# Reading a minibinder's interface with restriction endonuclease subunit S

The target is restriction endonuclease subunit S from Bacteroidales, or possibly one domain of it: MNAWKDFAVGDYFSAINTGNILSRDIVDGSGSTPFVTASSVNNGVAAYIDASNYEIIKGNCILIGGKTFTLTYQKNDFVSNDSHNIALYSKSVSNEQELLYIITVLSCSLKHKYNWGDAVTKDKLLAQKISLPADNKGEPDWGYMRDYIQSIQKTISCSPILV

The starting design is a minibinder of 69 residues: MMTLEELIEELKEILKENKGENAKYQIVIAILDYWMSNNYIDFGNPEGLEEFEKEAKAVVEALRDYLYE

The two are predicted to dock like this:
Amino acid sequence: MNAWKDFAVGDYFSAINTGNILSRDIVDGSGSTPFVTASSVNNGVAAYIDASNYEIIKGNCILIGGKTFTLTYQKNDFVSNDSHNIALYSKSVSNEQELLYIITVLSCSLKHKYNWGDAVTKDKLLAQKISLPADNKGEPDWGYMRDYIQSIQKTISCSPILV
Amino acid sequence: MMTLEELIEELKEILKENKGENAKYQIVIAILDYWMSNNYIDFGNPEGLEEFEKEAKAVVEALRDYLYE
């Protein structure tokens, strides 16, 4: 880690909008696929459903509520309720730890900018610059960011409260 | 600037609204956000990571103690 630098989100991430499944059309408990909304409640997971008739959104992504600017990490494949939601995927090899760090940076850097009155779009998000630790080559220092997240995850995994 | 007490209240809400593995992700994000928001910004210094680890442990321990009062 040599310095802090600004990086364009679109240089390291790609983005898609998600599906538009209505909450009234799902049956909780009908299957094992997470039905994810732009809520922070239960990491956005509102139900587990049979998703055989819906478009599956690949997991290992950052899910962003375009209207609410809520951010969650989605480990598993899922389906979603609103086409304004945005799924971000790393263009390189990336672990959940790195994505959790990026969620935090996006929240800190952009929460003041986007809301119901000025929703974030896929193109606006990809054009954003964020400040990250950089390695000696001027690239994002993913290992440095991962070490911070891993320390928290280790502490949480050792706590019986959170098991 | 967020105090430790304010962070603990946020973590209590997360635990109320989240269960199991889903709670872990929100807890991780909240703790890192607390660190970044309080300008514990020394990302170029190896001691910065060590201090962060101490803070994360202290937060989890405080949360445990608080929930069992």
């Amino acid at each position: 880690m040599n310095a802090w630098k600004d990086f364009a989100v679109g240089d390291y991430f790609s983005a898609i909008n998600t599906g538009n499944i209505l909450s009234r059309d799902i049956v909780d408990g009908s299957g094992s696929t997470p039905f994810v909304t732009a809520s922070s409640v239960n990491n956005g997971v509102a139900a587990y459903i049979d998703a055989s008739n819906y478009e599956i959104i690949k997991g290992n992504c950052i899910l962003i509520g375009g209207k609410t600017f809520t951010l969650t990490y989605q480990k598993n494949d899922f389906v979603s309720n609103d086409s304004h939601n945005i799924a971000l995927y790393s263009k390189s090899v990336s672990n959940e730890q790195e994505l959790l760090y990026i969620i935090t940076v996006l929240s800190c850097s952009l929460k003041h900018k986007y809301n119901w009155g000025d929703a974030v779009t896929k193109d606006k998000l990809l054009a954003q610059k964020i400040s990250l630790p950089a390695d000696n080559k001027g690239e994002p220092d993913w290992g440095y960011m991962r070490d911070y997240i891993q320390s928290i995850q280790k502490t949480i995994s050792c706590s019986p409260i959170l098991v | 600037m967020m105090t430790l007490e304010e962070l603990i209240e946020e973590l209590k809400e997360i635990l109320k609204e989240n269960k199991g593995e889903n709670a872990k992700y929100q807890i991780v994000i909240a703790i890192l956000d607390y660190w970044m928001s309080n300008n514990y910004i020394d990302f170029g210094n190896p001691e910065g990571l060590e201090e962060f680890e101490k803070e994360a442990k202290a937060v989890v321990e405080a949360l445990r103690d608080y929930l069992y009062e």

The site is largely a nonpolar helical surface, including the target's L100, Y101, T104, Y148, I152 and T155. Around it lie a polar loop carrying N42 and N43, an aromatic patch at W4 and Y144, and a tail containing I161. The binder lays its second and third helices across this surface, while its loops reach the asparagines and the aromatic patch. Every structure and effect described here comes from computation, not from measurement.

## 1. F52->L and L67->Q

What happens if the binder's third helix takes both F52->L and L67->Q? The design ranks lower than the start. F52 lies against the target's Y148 and I152, whereas leucine reaches only Y148, and the backbone of binder L49 loses its hydrogen bond to that tyrosine. Glutamine at 67 still meets target I161, but offers it a polar group. Either mutation could be responsible, and neither is kept.

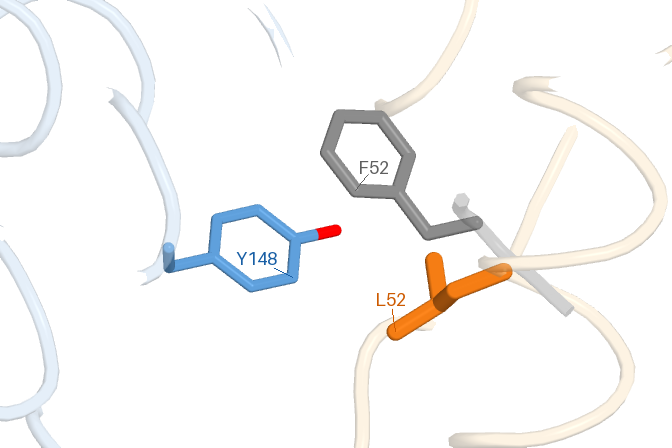
F52->L beside target Y148, with the old binder laid onto the new pose, the old side chain gray, the new one orange and the target blue. In every panel, a dashed line is a polar contact in that particular model; the text goes by what most predictions agree on, which may be fewer bonds.

## 2. F43->A

How does the binder respond when F43->A removes a ring from its second loop? It ranks lower. The phenylalanine nestles among the target's M1, W4, Y144 and Y148, while alanine finds no lasting partner and the binder shifts position. The ring probably helps anchor this end of the interface.

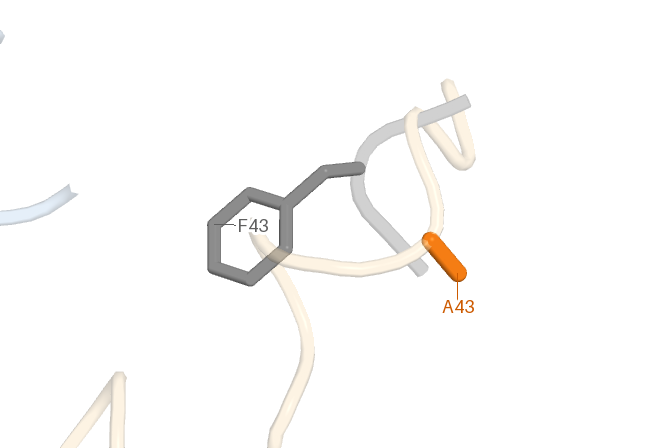
F43->A, with the old binder laid onto the new pose and no target residue near enough to draw.

## 3. L32->F

Does extra bulk in the second helix, through L32->F, make a difference? The ranking stays about the same. Phenylalanine retains leucine's contacts with the target's Y101, T104 and Y148 and extends to I149 and I152. There seems to be room for a ring, but touching more of the target does not automatically improve a design. Leucine stays.

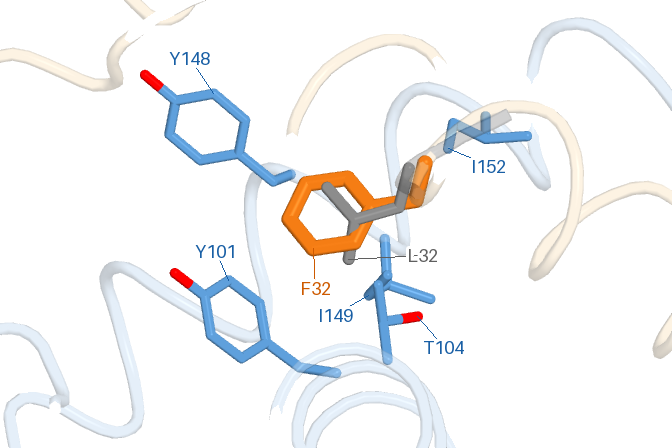
L32->F among the target's Y101, T104, Y148, I149 and I152.

## 4. N18->Q

What if N18->Q lengthens an amide side chain in the binder's first loop? This design ranks below the start. N18 forms hydrogen bonds to the backbone of target N42 and N43, whereas glutamine only rests against N42. Hydrogen bonds depend on distance and angle, so the extra carbon likely carries the amide out of position.

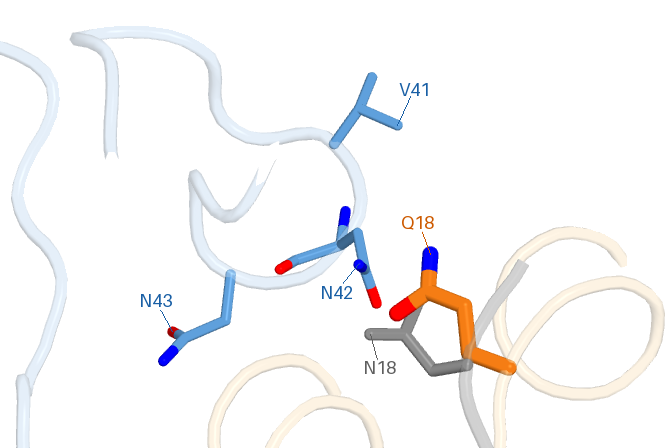
N18->Q near the target's V41, N42 and N43, with the old binder laid onto the new pose.

## 5. F43->M and F52->I

Can other nonpolar residues replace two binder rings, as in F43->M with F52->I? The pair ranks lower. Methionine touches the target's Y101 and Y148 and makes a backbone hydrogen bond to Y144, but gives up M1 and W4. Isoleucine at 52 still meets target Y148 and I152. The contacts change more at 43, though this design cannot separate the two effects.

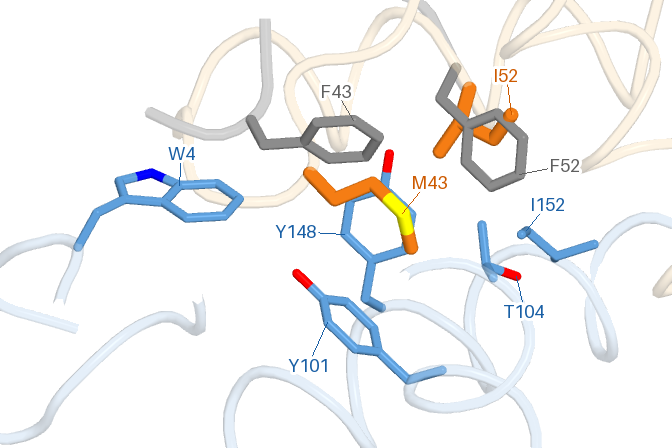
F43->M and F52->I with the target's W4, Y101, T104, Y148 and I152, the old binder laid onto the new pose.

## 6. L32->A

And if position 32 shrinks, with L32->A? The design ranks about level with the start and is not adopted. Alanine keeps target T104 but loses Y101 and Y148. Meanwhile binder M36 picks up target Y148, and binder W35 reaches target I152, so neighbors may compensate. With both alanine and phenylalanine tolerated, size appears to matter little here.

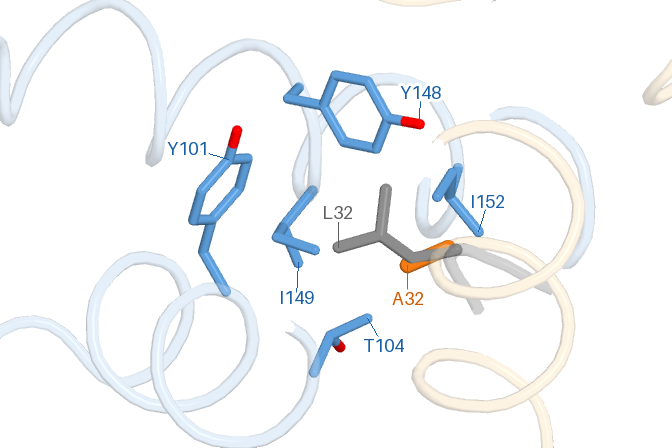
L32->A facing the target's Y101, T104, Y148, I149 and I152.

## 7. F43->Y

What does a single added hydroxyl do in F43->Y? It lowers the ranking. Tyrosine holds on to target W4 and gains Y101, but leaves M1, Y144 and Y148. The polar tip may force the ring to sit differently. Alanine also ranks lower, suggesting that this patch favors both the bulk and the nonpolar edge of phenylalanine.

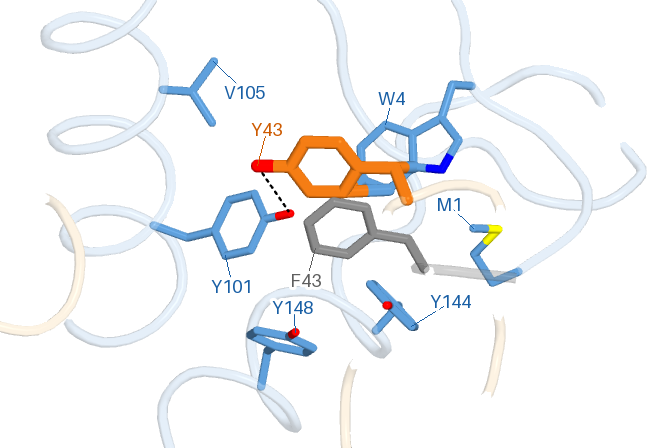
F43->Y with the target's M1, W4, Y101, V105, Y144 and Y148.

## 8. E17->Q

What follows when E17->Q removes a charge at the end of the binder's first helix? The design ranks higher and becomes the best design so far. The backbone-to-backbone hydrogen bond with target N42 persists, the contact with target V41 drops away, and nothing new appears. The contacts do not explain the gain. Losing a negative charge may suit this helix end, but that is conjecture.

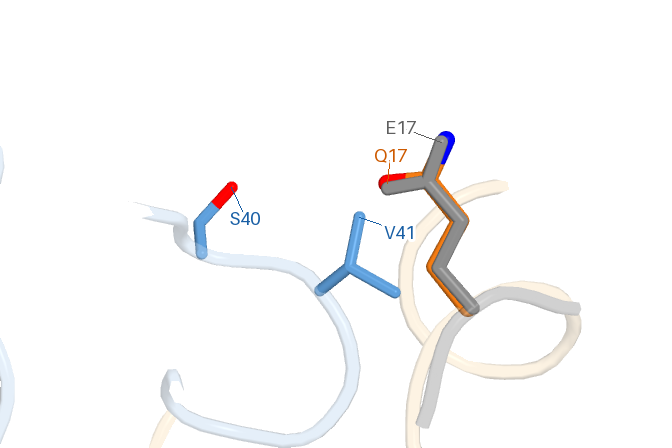
E17->Q beside the target's S40 and V41.

## 9. A56->V

With Q17 in place, how does A56->V in the third helix fare? It ranks higher, and the best design so far now carries Q17 and V56. Alanine only grazes target T155, while valine settles against both I152 and T155. Its branched, nonpolar side chain plausibly fills a gap between the helices. Farther along, binder Y68 gains a hydrogen bond to the backbone of target P160.

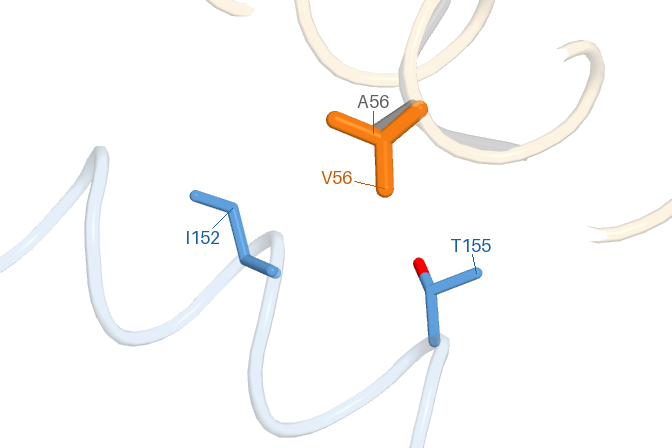
A56->V opposite the target's I152 and T155.

## 10. V60->A

What about the reverse exchange one helical turn away, V60->A? The design ranks far lower than the best design so far. Valine sits against the target's T155 and I161, but alanine merely brushes T155 and S159. The binder shifts, and its Q17, N18 and N22 lose hydrogen bonds to the backbone of the target's asparagine loop. V60 may therefore help seat the whole binder.

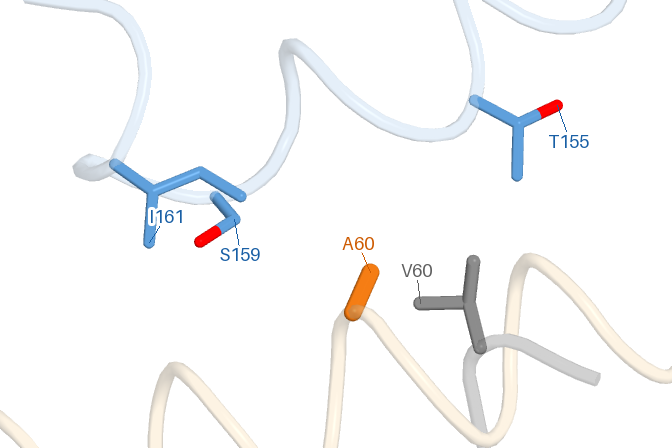
V60->A near the target's T155, S159 and I161.

## 11. V56->A and R64->K

Suppose V56->A restores the original alanine while R64->K swaps one positive residue for another: what then? Together they rank far lower. Position 56 loses target I152 and is left skimming T155, and lysine does not maintain arginine's contact with target I161. Design 9 suggests that losing valine accounts for some of the drop, but the share due to lysine is not isolated.

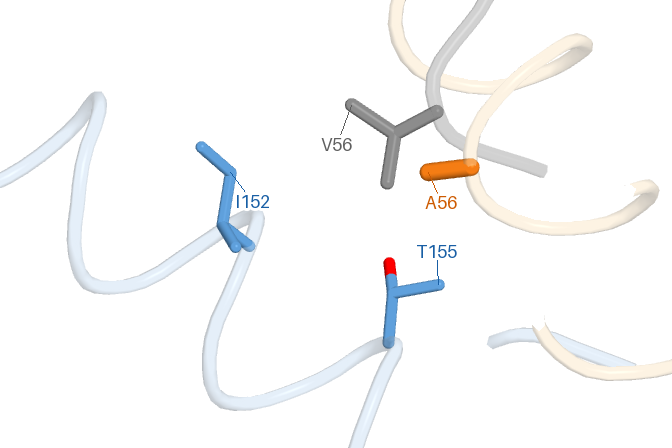
V56->A with the target's I152 and T155.

## 12. N22->D

Does it matter if N22->D keeps a side chain's shape but adds a charge? The result ranks far lower. At the start of the binder's second helix, N22 hydrogen-bonds to both the backbone and the side chain of target N42. Aspartate makes neither bond and only touches target N43. Asparagine can donate hydrogen bonds, whereas a charged aspartate side chain can only accept them, which is the likely problem.

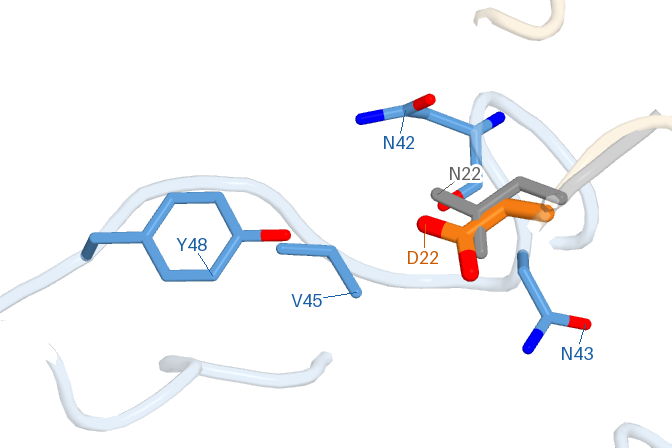
N22->D among the target's N42, N43, V45 and Y48.

## 13. F52->I

How does F52->I behave without an accompanying mutation? It ranks lower. In the best design so far, F52 spans the target's Y148, S151 and I152, while isoleucine reaches only I152. Distant hydrogen bonds from binder Q17, N18 and N22 to the target's backbone also disappear. A compact, branched side chain apparently cannot cover this stretch of helix as a flat ring does.

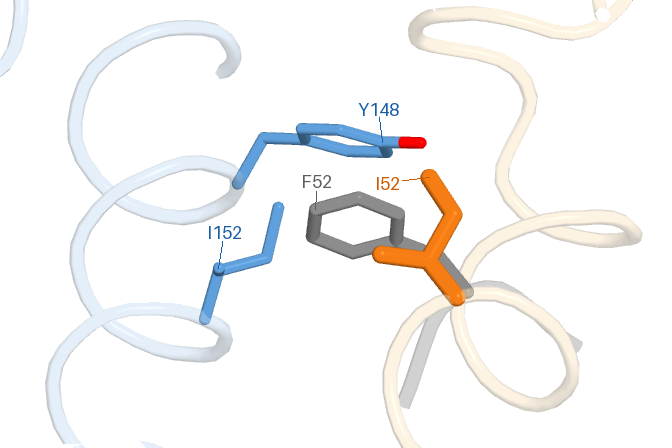
F52->I beside the target's Y148 and I152, with the old binder laid onto the new pose.

## 14. Q26->M and M36->Q

What if a polar and a nonpolar residue trade places in the second helix, through Q26->M and M36->Q? The swap ranks lower. Methionine at 26 touches target N42 and N43 but lacks glutamine's hydrogen bond to N43. M36 covers the target's Y101, T104, V105 and C108, of which glutamine retains only C108, and the binder moves on the site. Each new residue seems mismatched to its surroundings, though either could dominate the result.

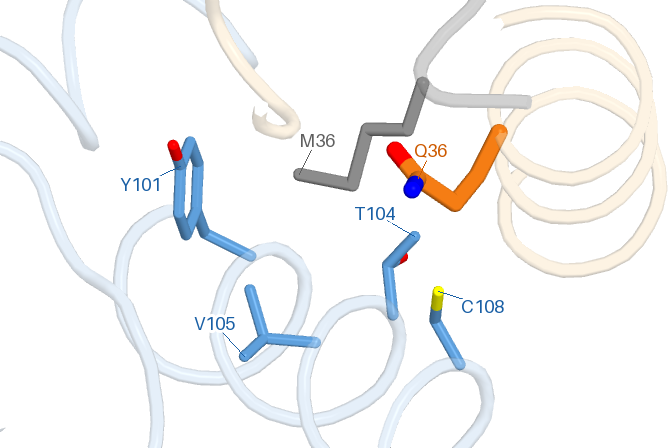
M36->Q with the target's Y101, T104, V105 and C108.

## 15. N18->F

Can a ring take the place of an amide in the first loop, with N18->F? This design ranks far lower. Phenylalanine leans on the target's V41 and N42 but cannot reproduce asparagine's hydrogen bonds to the backbone of N42 and N43. Binder Q17, N22 and Q26 lose hydrogen bonds to that loop too. Taken with glutamine's result, this points to a need for a short, precisely placed polar group.

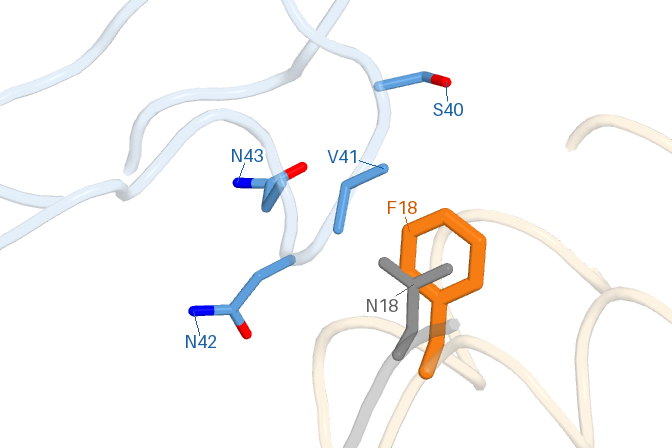
N18->F alongside the target's S40, V41, N42 and N43.

## 16. F52->L

Where does F52->L land when made alone in the best design so far? It ranks far lower. Leucine keeps target Y148 and I152 but loses S151, and elsewhere binder I41 parts from target W4 and binder D33 from target C108. These modest changes do not fully explain so large a drop. Still, neither leucine nor isoleucine matches phenylalanine here, which argues for the ring.

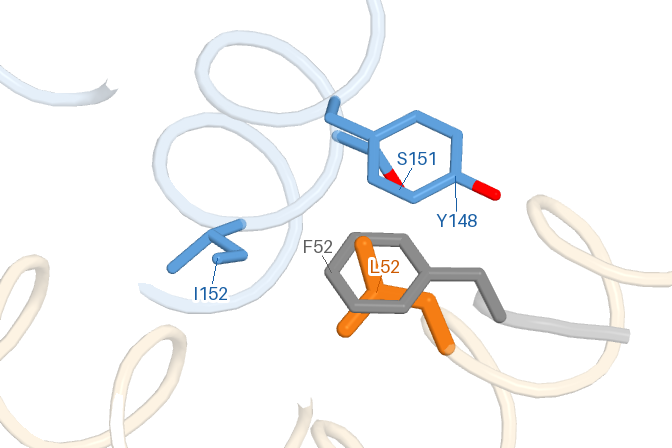
F52->L facing the target's Y148, S151 and I152.

## 17. D33->I

What comes of replacing an acid in the second helix with a nonpolar residue, D33->I? The ranking hardly moves, and aspartate stays. Both residues touch target C108, and isoleucine adds T104, while binder L63 loses its contact with target I161. Gains and losses may cancel, or this position may simply contribute little.

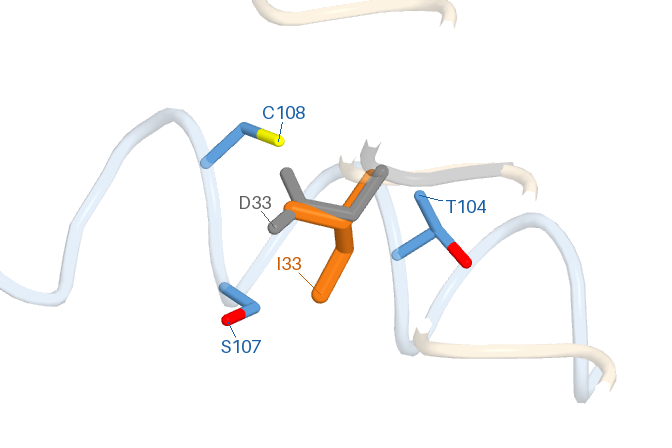
D33->I near the target's T104, S107 and C108.

## 18. I27->L and I41->L

Does moving a side chain's branch point matter, as in I27->L with I41->L? The design ranks higher, and both mutations are kept. In the second helix, position 27 retains target I156 and releases L162. In the second loop, position 41 stays on target W4 and exchanges Y144 for Y148. Nearby, the backbone of binder D42 gains a hydrogen bond to target Y144, and binder F43 reaches target A134. The loop may be better seated, but neither mutation can be credited alone.

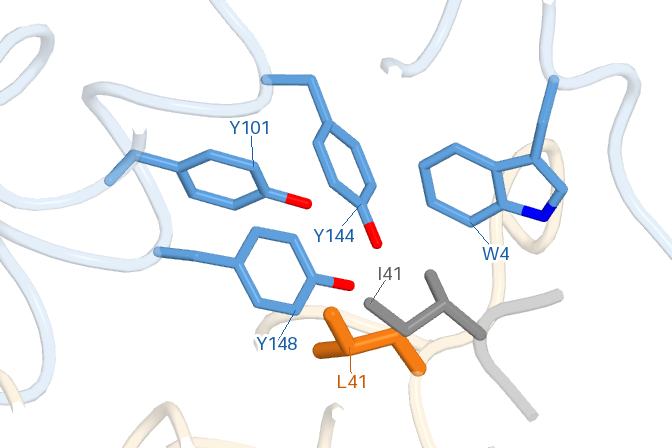
I41->L among the target's W4, Y101, Y144 and Y148.

## What this target wants

The best design overall combines E17->Q, I27->L, I41->L and A56->V. It ranks far higher than the start, and its interface is predicted with confidence.

Its sequence is: MMTLEELIEELKEILKQNKGENAKYQLVIAILDYWMSNNYLDFGNPEGLEEFEKEVKAVVEALRDYLYE

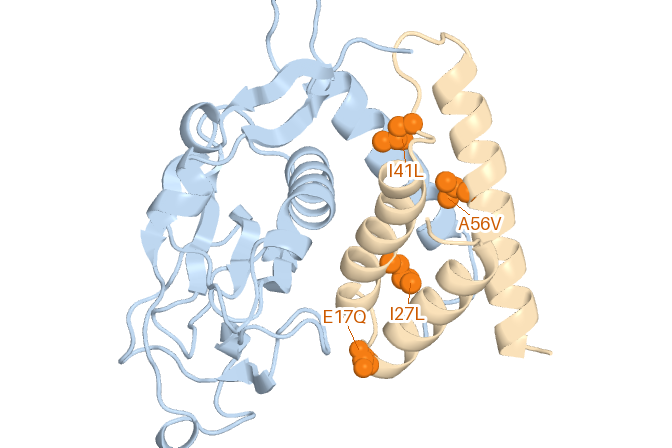
The whole final complex, with the target pale blue, the binder pale orange and the side chains that differ from the start as orange spheres.

At the target's N42 and N43 loop, the predictions favor neutral amides on the binder: asparagine at 18 and 22 for hydrogen bonding, and glutamine at 17. They favor phenylalanine at binder position 43, by target W4 and Y144, and at 52, across target Y148, S151 and I152. Valines at binder positions 56 and 60 suit the surface around target T155.

Support for the binder's L27, L41, Q26, M36, R64 and L67 is less direct, because each is tested only alongside another mutation. Positions 32 and 33 tolerate the replacements tried.

The predictions argue against a longer or aromatic residue at binder position 18, a negative charge at 22, alanine or tyrosine at 43, an aliphatic replacement at 52, and alanine at 56 or 60. Overall, they favor a binder that fits the target's helices with snug nonpolar side chains while keeping its hydrogen bonds to the asparagine loop.